# Fitting a nanobody to an acyl carrier protein

The target is a bacterial acyl carrier protein, and it poses a problem of mixed chemistry. Greasy side chains on its short helices sit beside serines and acidic groups, so a binder has to cover the first kind without stranding the second away from water. All structures and binding outcomes here come from computational prediction, with nothing measured in an assay.

Target: MDSKLQKIFAETIGISIDKIADDLKYSSIPEWDSITHMTLIAVIEQEFDIMIDAEDVIDMNSFAKAKEIVAKYMD

Starting nanobody: QVQLAETGGGLVQPGGARTLSCAASESDFKLYIYGWYRQAPGKPRELVAEIDLFGYIKYGDSLKGRFTISRDNAANTVNLQMNNLAPEDTALYYCNAKGIEGFRLYDYWGQGTQVTVSS

Here is the predicted structure of the unmutated complex.
């Protein structure tokens, strides 16, 4: 699951997959902006067949948080 | 569909202050990127301020810290505090919202509110 999410981040944000680490944060790189964030959410919802609540969309401000949040919907 | 309604425009004396307010009619208000733009007659529309869903703010170059954007998620409003107004700030001020649905970017605009700074 984590490697699938890592690939989604890399492809959607448009950066090398080895830069997708737990300390990657929204606003720490220019490629991860608000428009890209909403696209990222849409891709995650499609690939995992889940519906992410608005509070979790806003809380997903790092790759580490993304793993935690997505795991919550997989249970 | 987001509907945007601007209020707070009017006539202001030079050096004065004014707060513009934009009411949004969308239940997912906090998932949108909101902005204020302005257009003076015969000039292109320009960014005044934008606030994203995380609260990060971008200001237009010409404003030099005189304007402050904020959003109130409880009231579903986006506010623009304008200080030290000058005649060059005379323009029609538009509220804007951007969101993504089904991989499509939606871009919504209000009708605008006029701010006129008289001599």
């Amino acid at each position: 699951m984590d490697s699938k999410l890592q690939k989604i981040f890399a492809e959607t944000i448009g950066i090398s997959i080895d830069k997708i680490a737990d300390d990657l944060k929204y606003s720490s790189i220019p490629e991860w902006d608000s428009i890209t964030h909403m696209t990222l959410i849409a891709v995650i919802e499609q690939e995992f067949d889940i519906m992410i609540d608005a509070e979790d969309v806003i809380d997903m401000n790092s790759f580490a948080k993304a793993k935690e949040i997505v795991a919550k919907y997989m249970d | 569909q987001v509907q945007l309604a601007e209020t707070g425009g009017g006539l202001v004396q030079p050096g004065g202050a004014r707060t513009l307010s934009c009411a949004a009619s969308e239940s997912d208000f906090k998932l949108y990127i909101y902005g204020w733009y302005r257009q003076a007659p015969g000039k292109p529309r320009e960014l005044v301020a934008e606030i994203d869903l995380f609260g990060y703010i971008k200001y237009g170059d010409s404003l030099k810290g005189r304007f402050t954007i904020s959003r109130d998620n409880a009231a579903n409003t986006v506010n623009l505090q304008m200080n030290n107004l000058a005649p060059e700030d005379t323009a029609l001020y538009y509220c804007n919202a951007k969101g993504i649905e089904g991989f499509r970017l939606y871009d919504y605009w209000g009708q605008g509110t006029q701010v006129t700074v008289s001599s």

Numbering runs sequentially along each chain, without an antibody scheme. Substitutions are always in the binder, and the residues they contact are the target's. Each variant is compared with the baseline, the best design so far.

## CDR2 and the surface around target Tyr26

The first variant pairs Leu53→Gly with Phe54→Tyr. Leu53 rests on Ser34, while Phe54 lies among Tyr26, His37, Ile58 and Asn61. The pair ranks lower, and no reliable binding mode emerges. Glycine may loosen the loop, or the added hydroxyl may crowd the site.

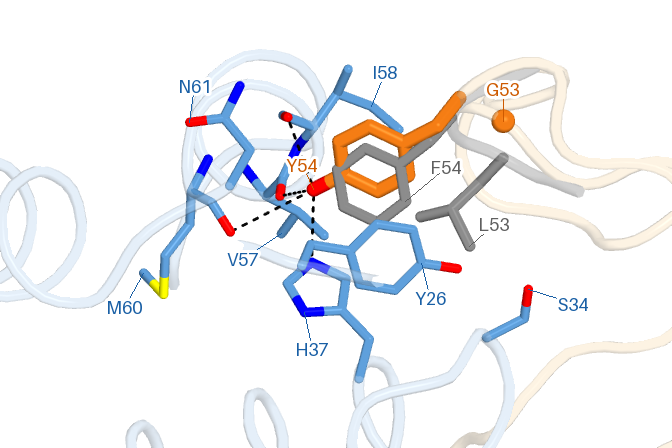
Leu53→Gly and Phe54→Tyr near target Tyr26, Ser34 and His37, with old side chains gray, new ones orange and target residues blue. Dashes in these pictures mark polar contacts in a single prediction; the text goes by what most predictions agree on, which may be fewer bonds.

Asp52→Ile and Tyr56→Asp change two hydrogen-bonding residues: Asp52 bonds to Tyr26 and Ser34, and Tyr56 bonds to Ser27 while leaning on Tyr26. The combination is predicted to be deleterious, leaving the binder's placement uncertain. Isoleucine's side chain cannot hydrogen-bond, and aspartate offers little packing surface.

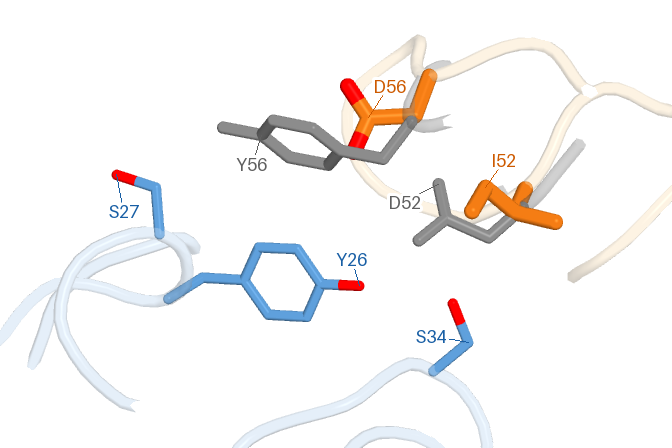
Asp52→Ile and Tyr56→Asp beside target Tyr26, Ser27 and Ser34.

Leu53→Ser with Phe54→Tyr revisits the Ser34 contact and the site between Tyr26 and Ile58. It scores below the baseline, again without a dependable pose. Both variants with Tyr54 also lose Leu53, so the cause stays ambiguous.

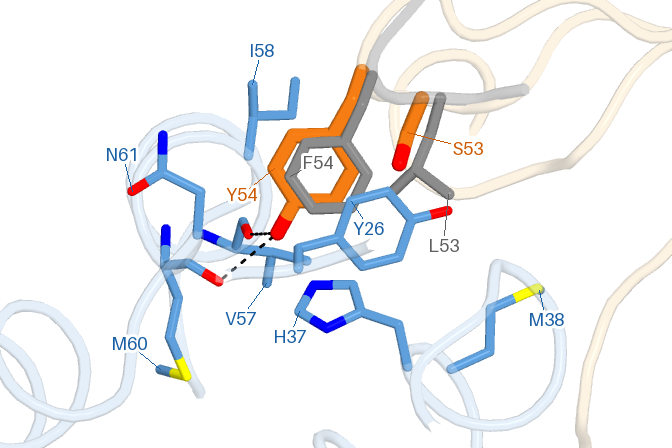
Leu53→Ser and Phe54→Tyr near target Tyr26, His37 and Met38.

Leu31→Val shortens a CDR1 residue touching Ala54, Val57 and Ile58, while Tyr56→His replaces the ring against Tyr26 and Ser27. The result is predicted to be neutral. Val31 gives up Ile58 and His56 gives up Ser27, so those contacts look dispensable, though a new one between binder Ile33 and target Met38 may compensate.

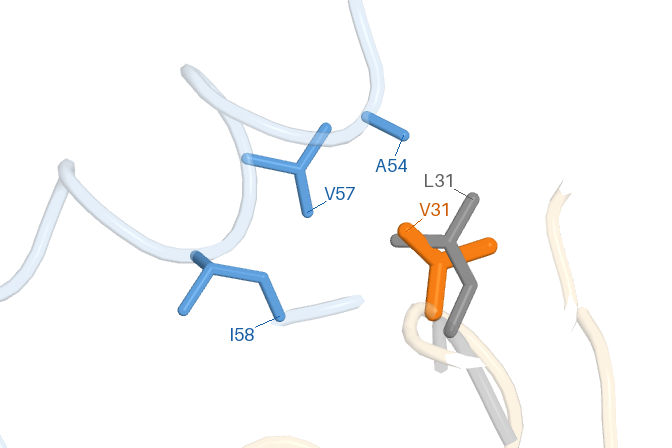
Leu31→Val facing target Ala54, Val57 and Ile58.

Asp52→Ile returns with Phe54→Val, replacing the hydrogen-bond partner of Tyr26 and Ser34 and the ring beside His37. This variant ranks lower and cannot be placed with confidence. Lost polar bonds or valine's short reach could explain it.

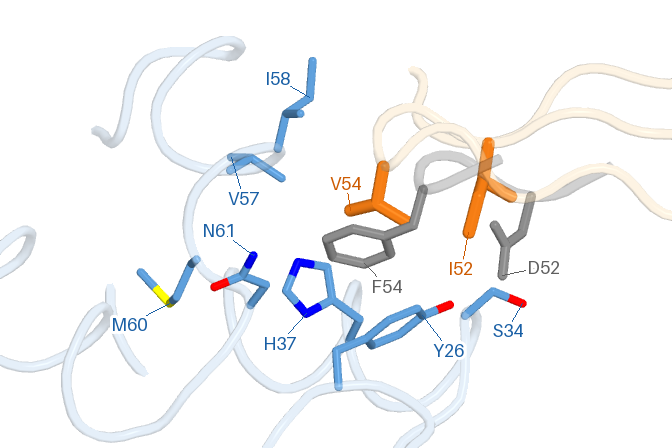
Asp52→Ile and Phe54→Val near target Tyr26, Ser34 and His37.

Asp52→Thr and Phe54→Leu alter the same two sets of contacts. The design scores below the baseline, with its orientation unresolved. Threonine is polar, but may not reproduce the carboxylate's hydrogen bonds.

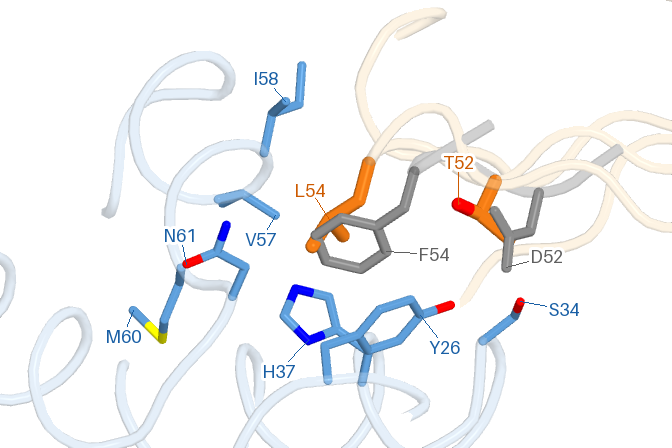
Asp52→Thr and Phe54→Leu near target Tyr26, Ser34 and Ile58.

Phe54→Leu, at the site beside Tyr26, now accompanies Ile33→Asn, whose isoleucine lies against Ser34 and Ile35. The pair is predicted to be beneficial and becomes the baseline. Leu54 keeps the phenylalanine's partners, and Asn33 hydrogen-bonds to Ser34 as binder Asp52 lets go of it. An amide plausibly suits that hydroxyl better than a hydrocarbon does. Leucine's acceptance here also casts suspicion on Thr52 in the previous variant.

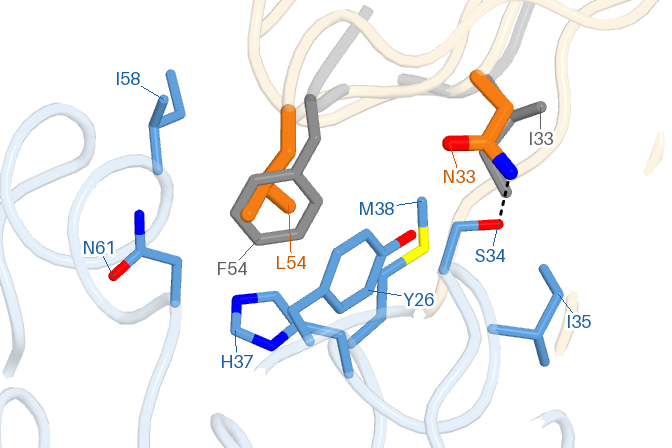
Ile33→Asn and Phe54→Leu near target Ser34, Ile35 and Tyr26.

## Target Ser27 and the helix bearing Val57

Tyr56→Arg replaces the ring on Tyr26 and Ser27, and Leu105→Asn changes a CDR3 residue that grazes Ile35. Together they rank lower. Arg56 hydrogen-bonds to the backbone of Tyr26, Ile29 and Trp32, but Asn105 has no stable partner and binder Phe103 loses target Val43. The new bonds may not repay the cost of stripping water from arginine.

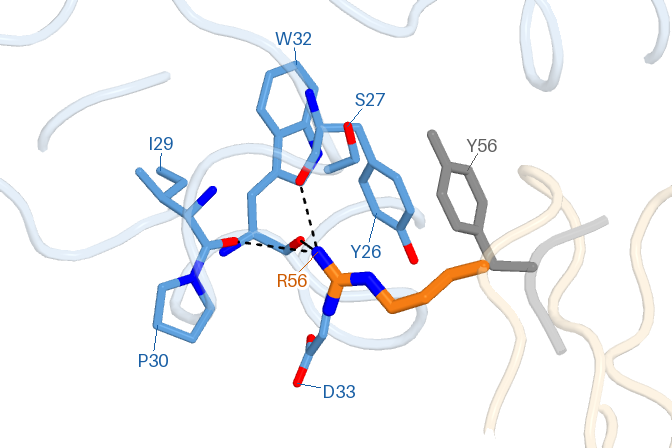
Tyr56→Arg beside target Tyr26, Ile29 and Trp32.

Leu31→Phe enlarges the residue on Ala54 and Val57, and Gly99→Asp adds charge where glycine skims Met38. The variant scores below the baseline. Phe31 reaches Met38, but Asp99 finds nothing lasting, and binder residues 52, 56 and 103 each lose a contact. The added bulk may shift the whole binder.

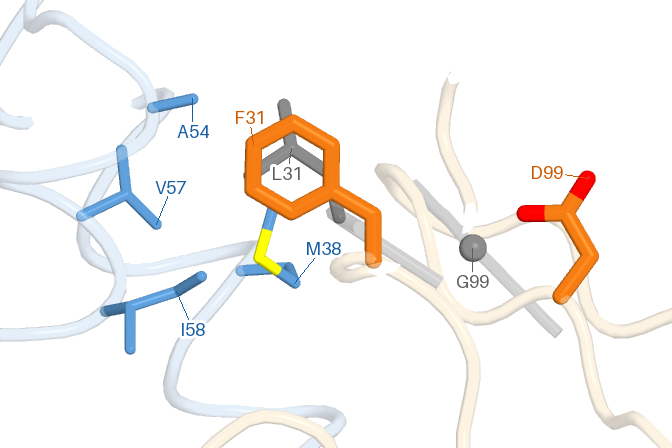
Leu31→Phe and Gly99→Asp near target Met38, Ala54 and Val57.

Leu31→Trp, over Ala54 and Val57, comes with Leu54→Val, between Tyr26 and Ile58. This is predicted to be strongly deleterious, and no convincing complex forms. Tryptophan may overfill one site while valine underfills the other.

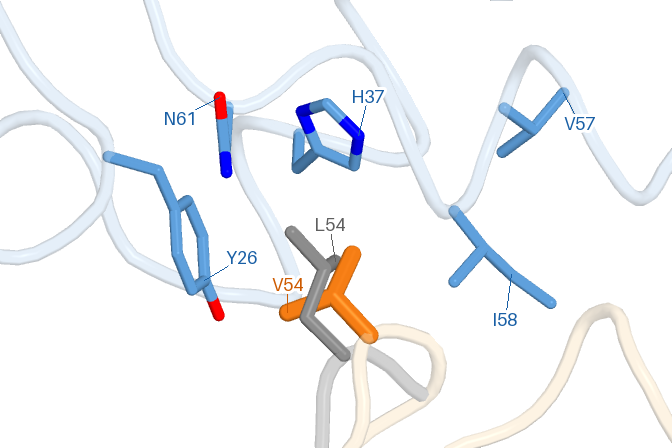
Leu54→Val among target Tyr26, His37 and Ile58.

Lys30→Arg changes a residue that touches Ala54 and Ile58 and forms a salt bridge with Glu55, while Tyr56→Ile removes the ring on Tyr26 and Ser27. The variant ranks higher, and both substitutions carry forward. Arg30 retains only Ile58, and Ile56 just brushes its neighbors. These contacts don't explain the gain, but the salt bridge appears unnecessary.

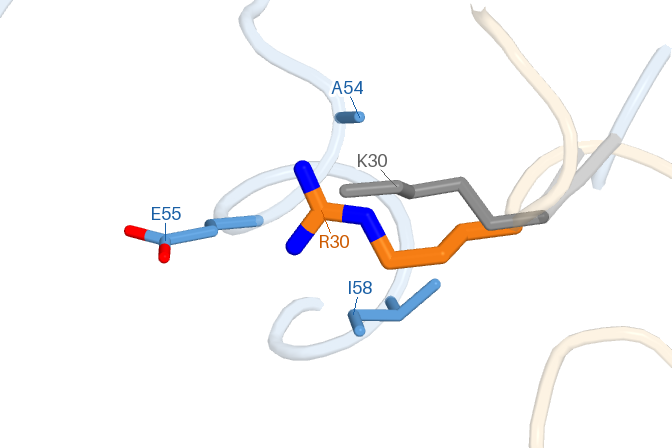
Lys30→Arg near target Ala54, Glu55 and Ile58.

## The helix from target Ser34 to Gln46

Asn33→Val replaces the hydrogen-bond partner of Ser34, and Ile100→Val trims a residue resting on Met38. The pair scores far below the baseline. Val100 still meets Met38, whereas Val33 makes only glancing contact with Ser34 and Met38. The missing hydrogen bond is the likelier cause, though it is not tested alone.

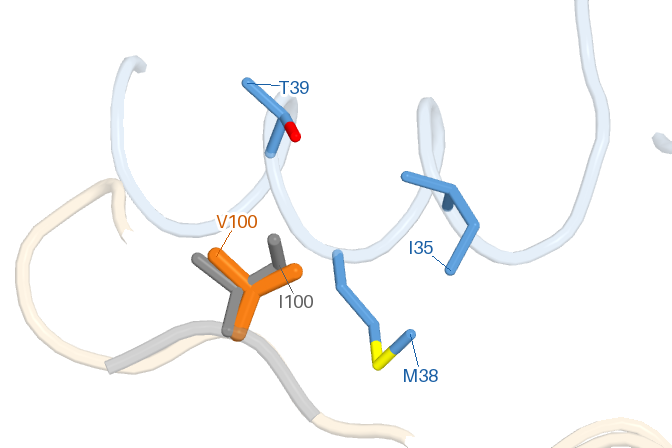
Ile100→Val near target Ile35, Met38 and Thr39.

Leu54→Thr alters the contact with Tyr26, His37, Ile58 and Asn61, and Gly99→Ser the light touch on Met38. The design ranks much lower and has no trustworthy pose. Threonine, like valine, is short and branches next to the backbone, which may leave leucine's site unfilled.

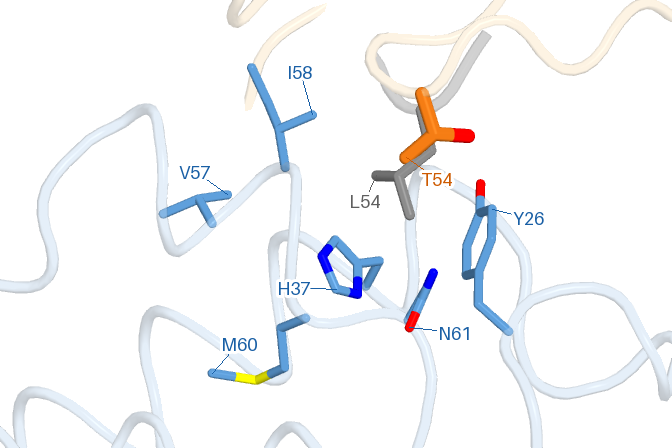
Leu54→Thr among target Tyr26, His37 and Ile58.

Leu53→Ala shrinks the residue against Ser34 and Met38, while Phe103→Leu replaces the ring spanning Ala42, Val43 and Gln46. The predicted effect is severely deleterious, with the binding mode left in doubt. Both remove nonpolar surface, probably weakening the hold at two points along this helix.

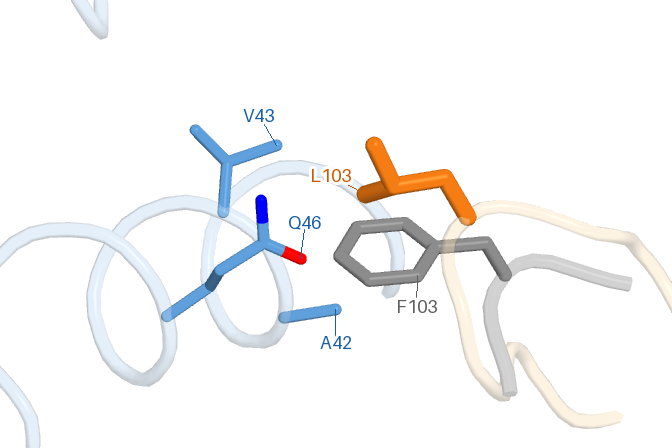
Phe103→Leu facing target Ala42, Val43 and Gln46.

Gly99→Glu and Ile100→Tyr change the residues that respectively skim and cover Met38. This variant scores below the baseline. Tyr100 adds Ile35, Glu99 has no persistent contact, and binder Phe103 trades target Gln46 for Thr39. CDR3 may be displaced, and glutamate could be unwelcome near an acidic protein.

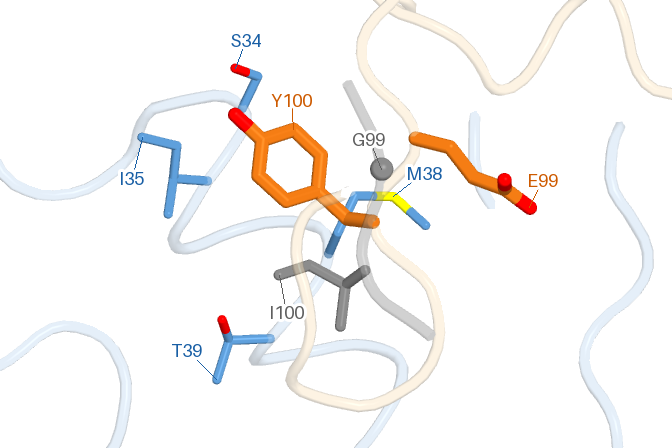
Gly99→Glu and Ile100→Tyr near target Ile35, Met38 and Thr39.

Tyr32→Asp replaces a residue just reaching Met38, and Phe103→Asp the ring on Ala42, Val43 and Gln46. The pair ranks lower. Neither aspartate holds a contact, consistent with carboxylates preferring water to these largely nonpolar patches.

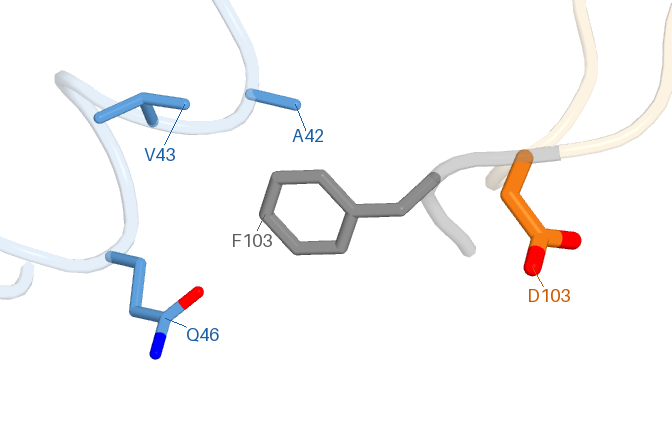
Phe103→Asp near target Ala42, Val43 and Gln46.

Lys98→Tyr changes a residue that grazes Met38, and Glu101→Arg one with no regular partner. They are predicted to be beneficial and join the baseline. Tyr98 settles against Ile35, while Arg101 stays free. The ring may help by covering exposed isoleucine, and the charge reversal may suit the acidic target from a distance, but their shares cannot be separated.

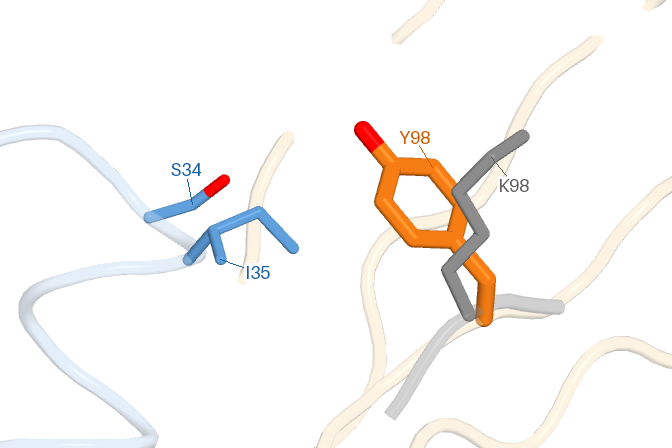
Lys98→Tyr beside target Ser34 and Ile35.

Tyr32→Val and Gly99→Tyr alter two marginal contacts with Met38. The variant scores below the baseline, and neither new side chain engages the target steadily. Every replacement of Gly99 belongs to a lower-ranking pair, hinting that the loop needs glycine's flexibility or small size.

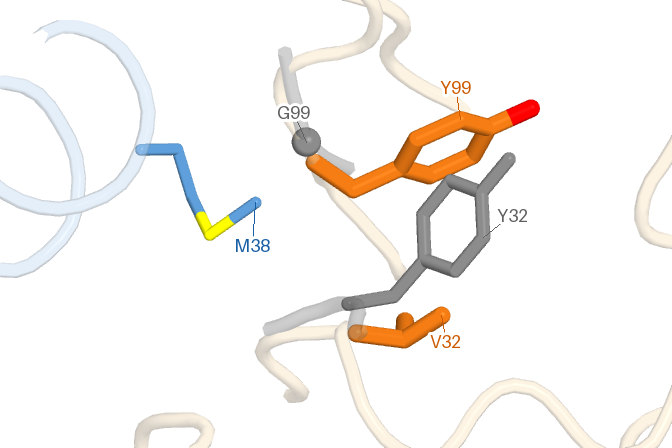
Tyr32→Val and Gly99→Tyr near target Met38.

## The whole interface

The best design carries Lys30→Arg, Ile33→Asn, Phe54→Leu, Tyr56→Ile, Lys98→Tyr and Glu101→Arg. It ranks far higher than the start, though its predicted interface is only moderately confident.

Final nanobody: QVQLAETGGGLVQPGGARTLSCAASESDFRLYNYGWYRQAPGKPRELVAEIDLLGIIKYGDSLKGRFTISRDNAANTVNLQMNNLAPEDTALYYCNAYGIRGFRLYDYWGQGTQVTVSS

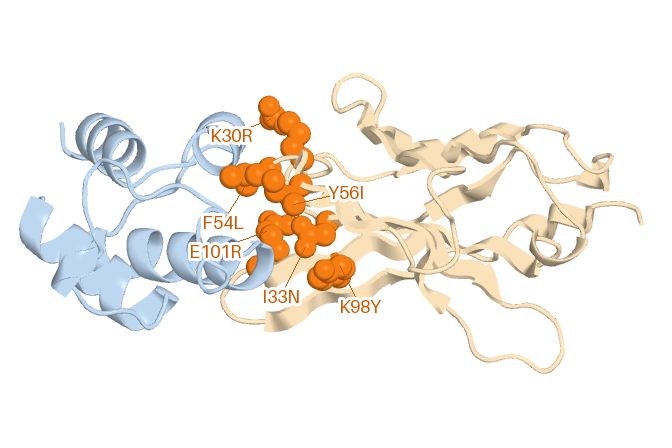
The final complex, with the target pale blue, the binder pale orange and side chains that differ from the start as orange spheres.

## What this target wants

The predictions favor a polar center with well-fitted hydrophobic contacts around it. In the center, binder Asn33 hydrogen-bonds to target Ser34, and binder Asp52 to target Tyr26. Around them, the favored binder residues are Leu54 between target Tyr26 and Ile58, Leu53 against Ser34, His37 and Met38, and a modest aliphatic residue at 31 over Ala54 and Val57. In CDR3, binder Tyr98, Ile100 and Phe103 cover target Ile35, Met38 and the Ala42, Val43 and Gln46 patch, respectively. Binder position 56 is more forgiving, accommodating tyrosine, histidine or isoleucine.

Because every variant changes two residues, the cautions are inferences. The predictions disfavor replacing binder Asp52, Asn33 or Gly99, shrinking Leu53 or Phe103, putting valine or threonine at 54, placing large aromatics at 31, and adding acidic side chains to the contact loops.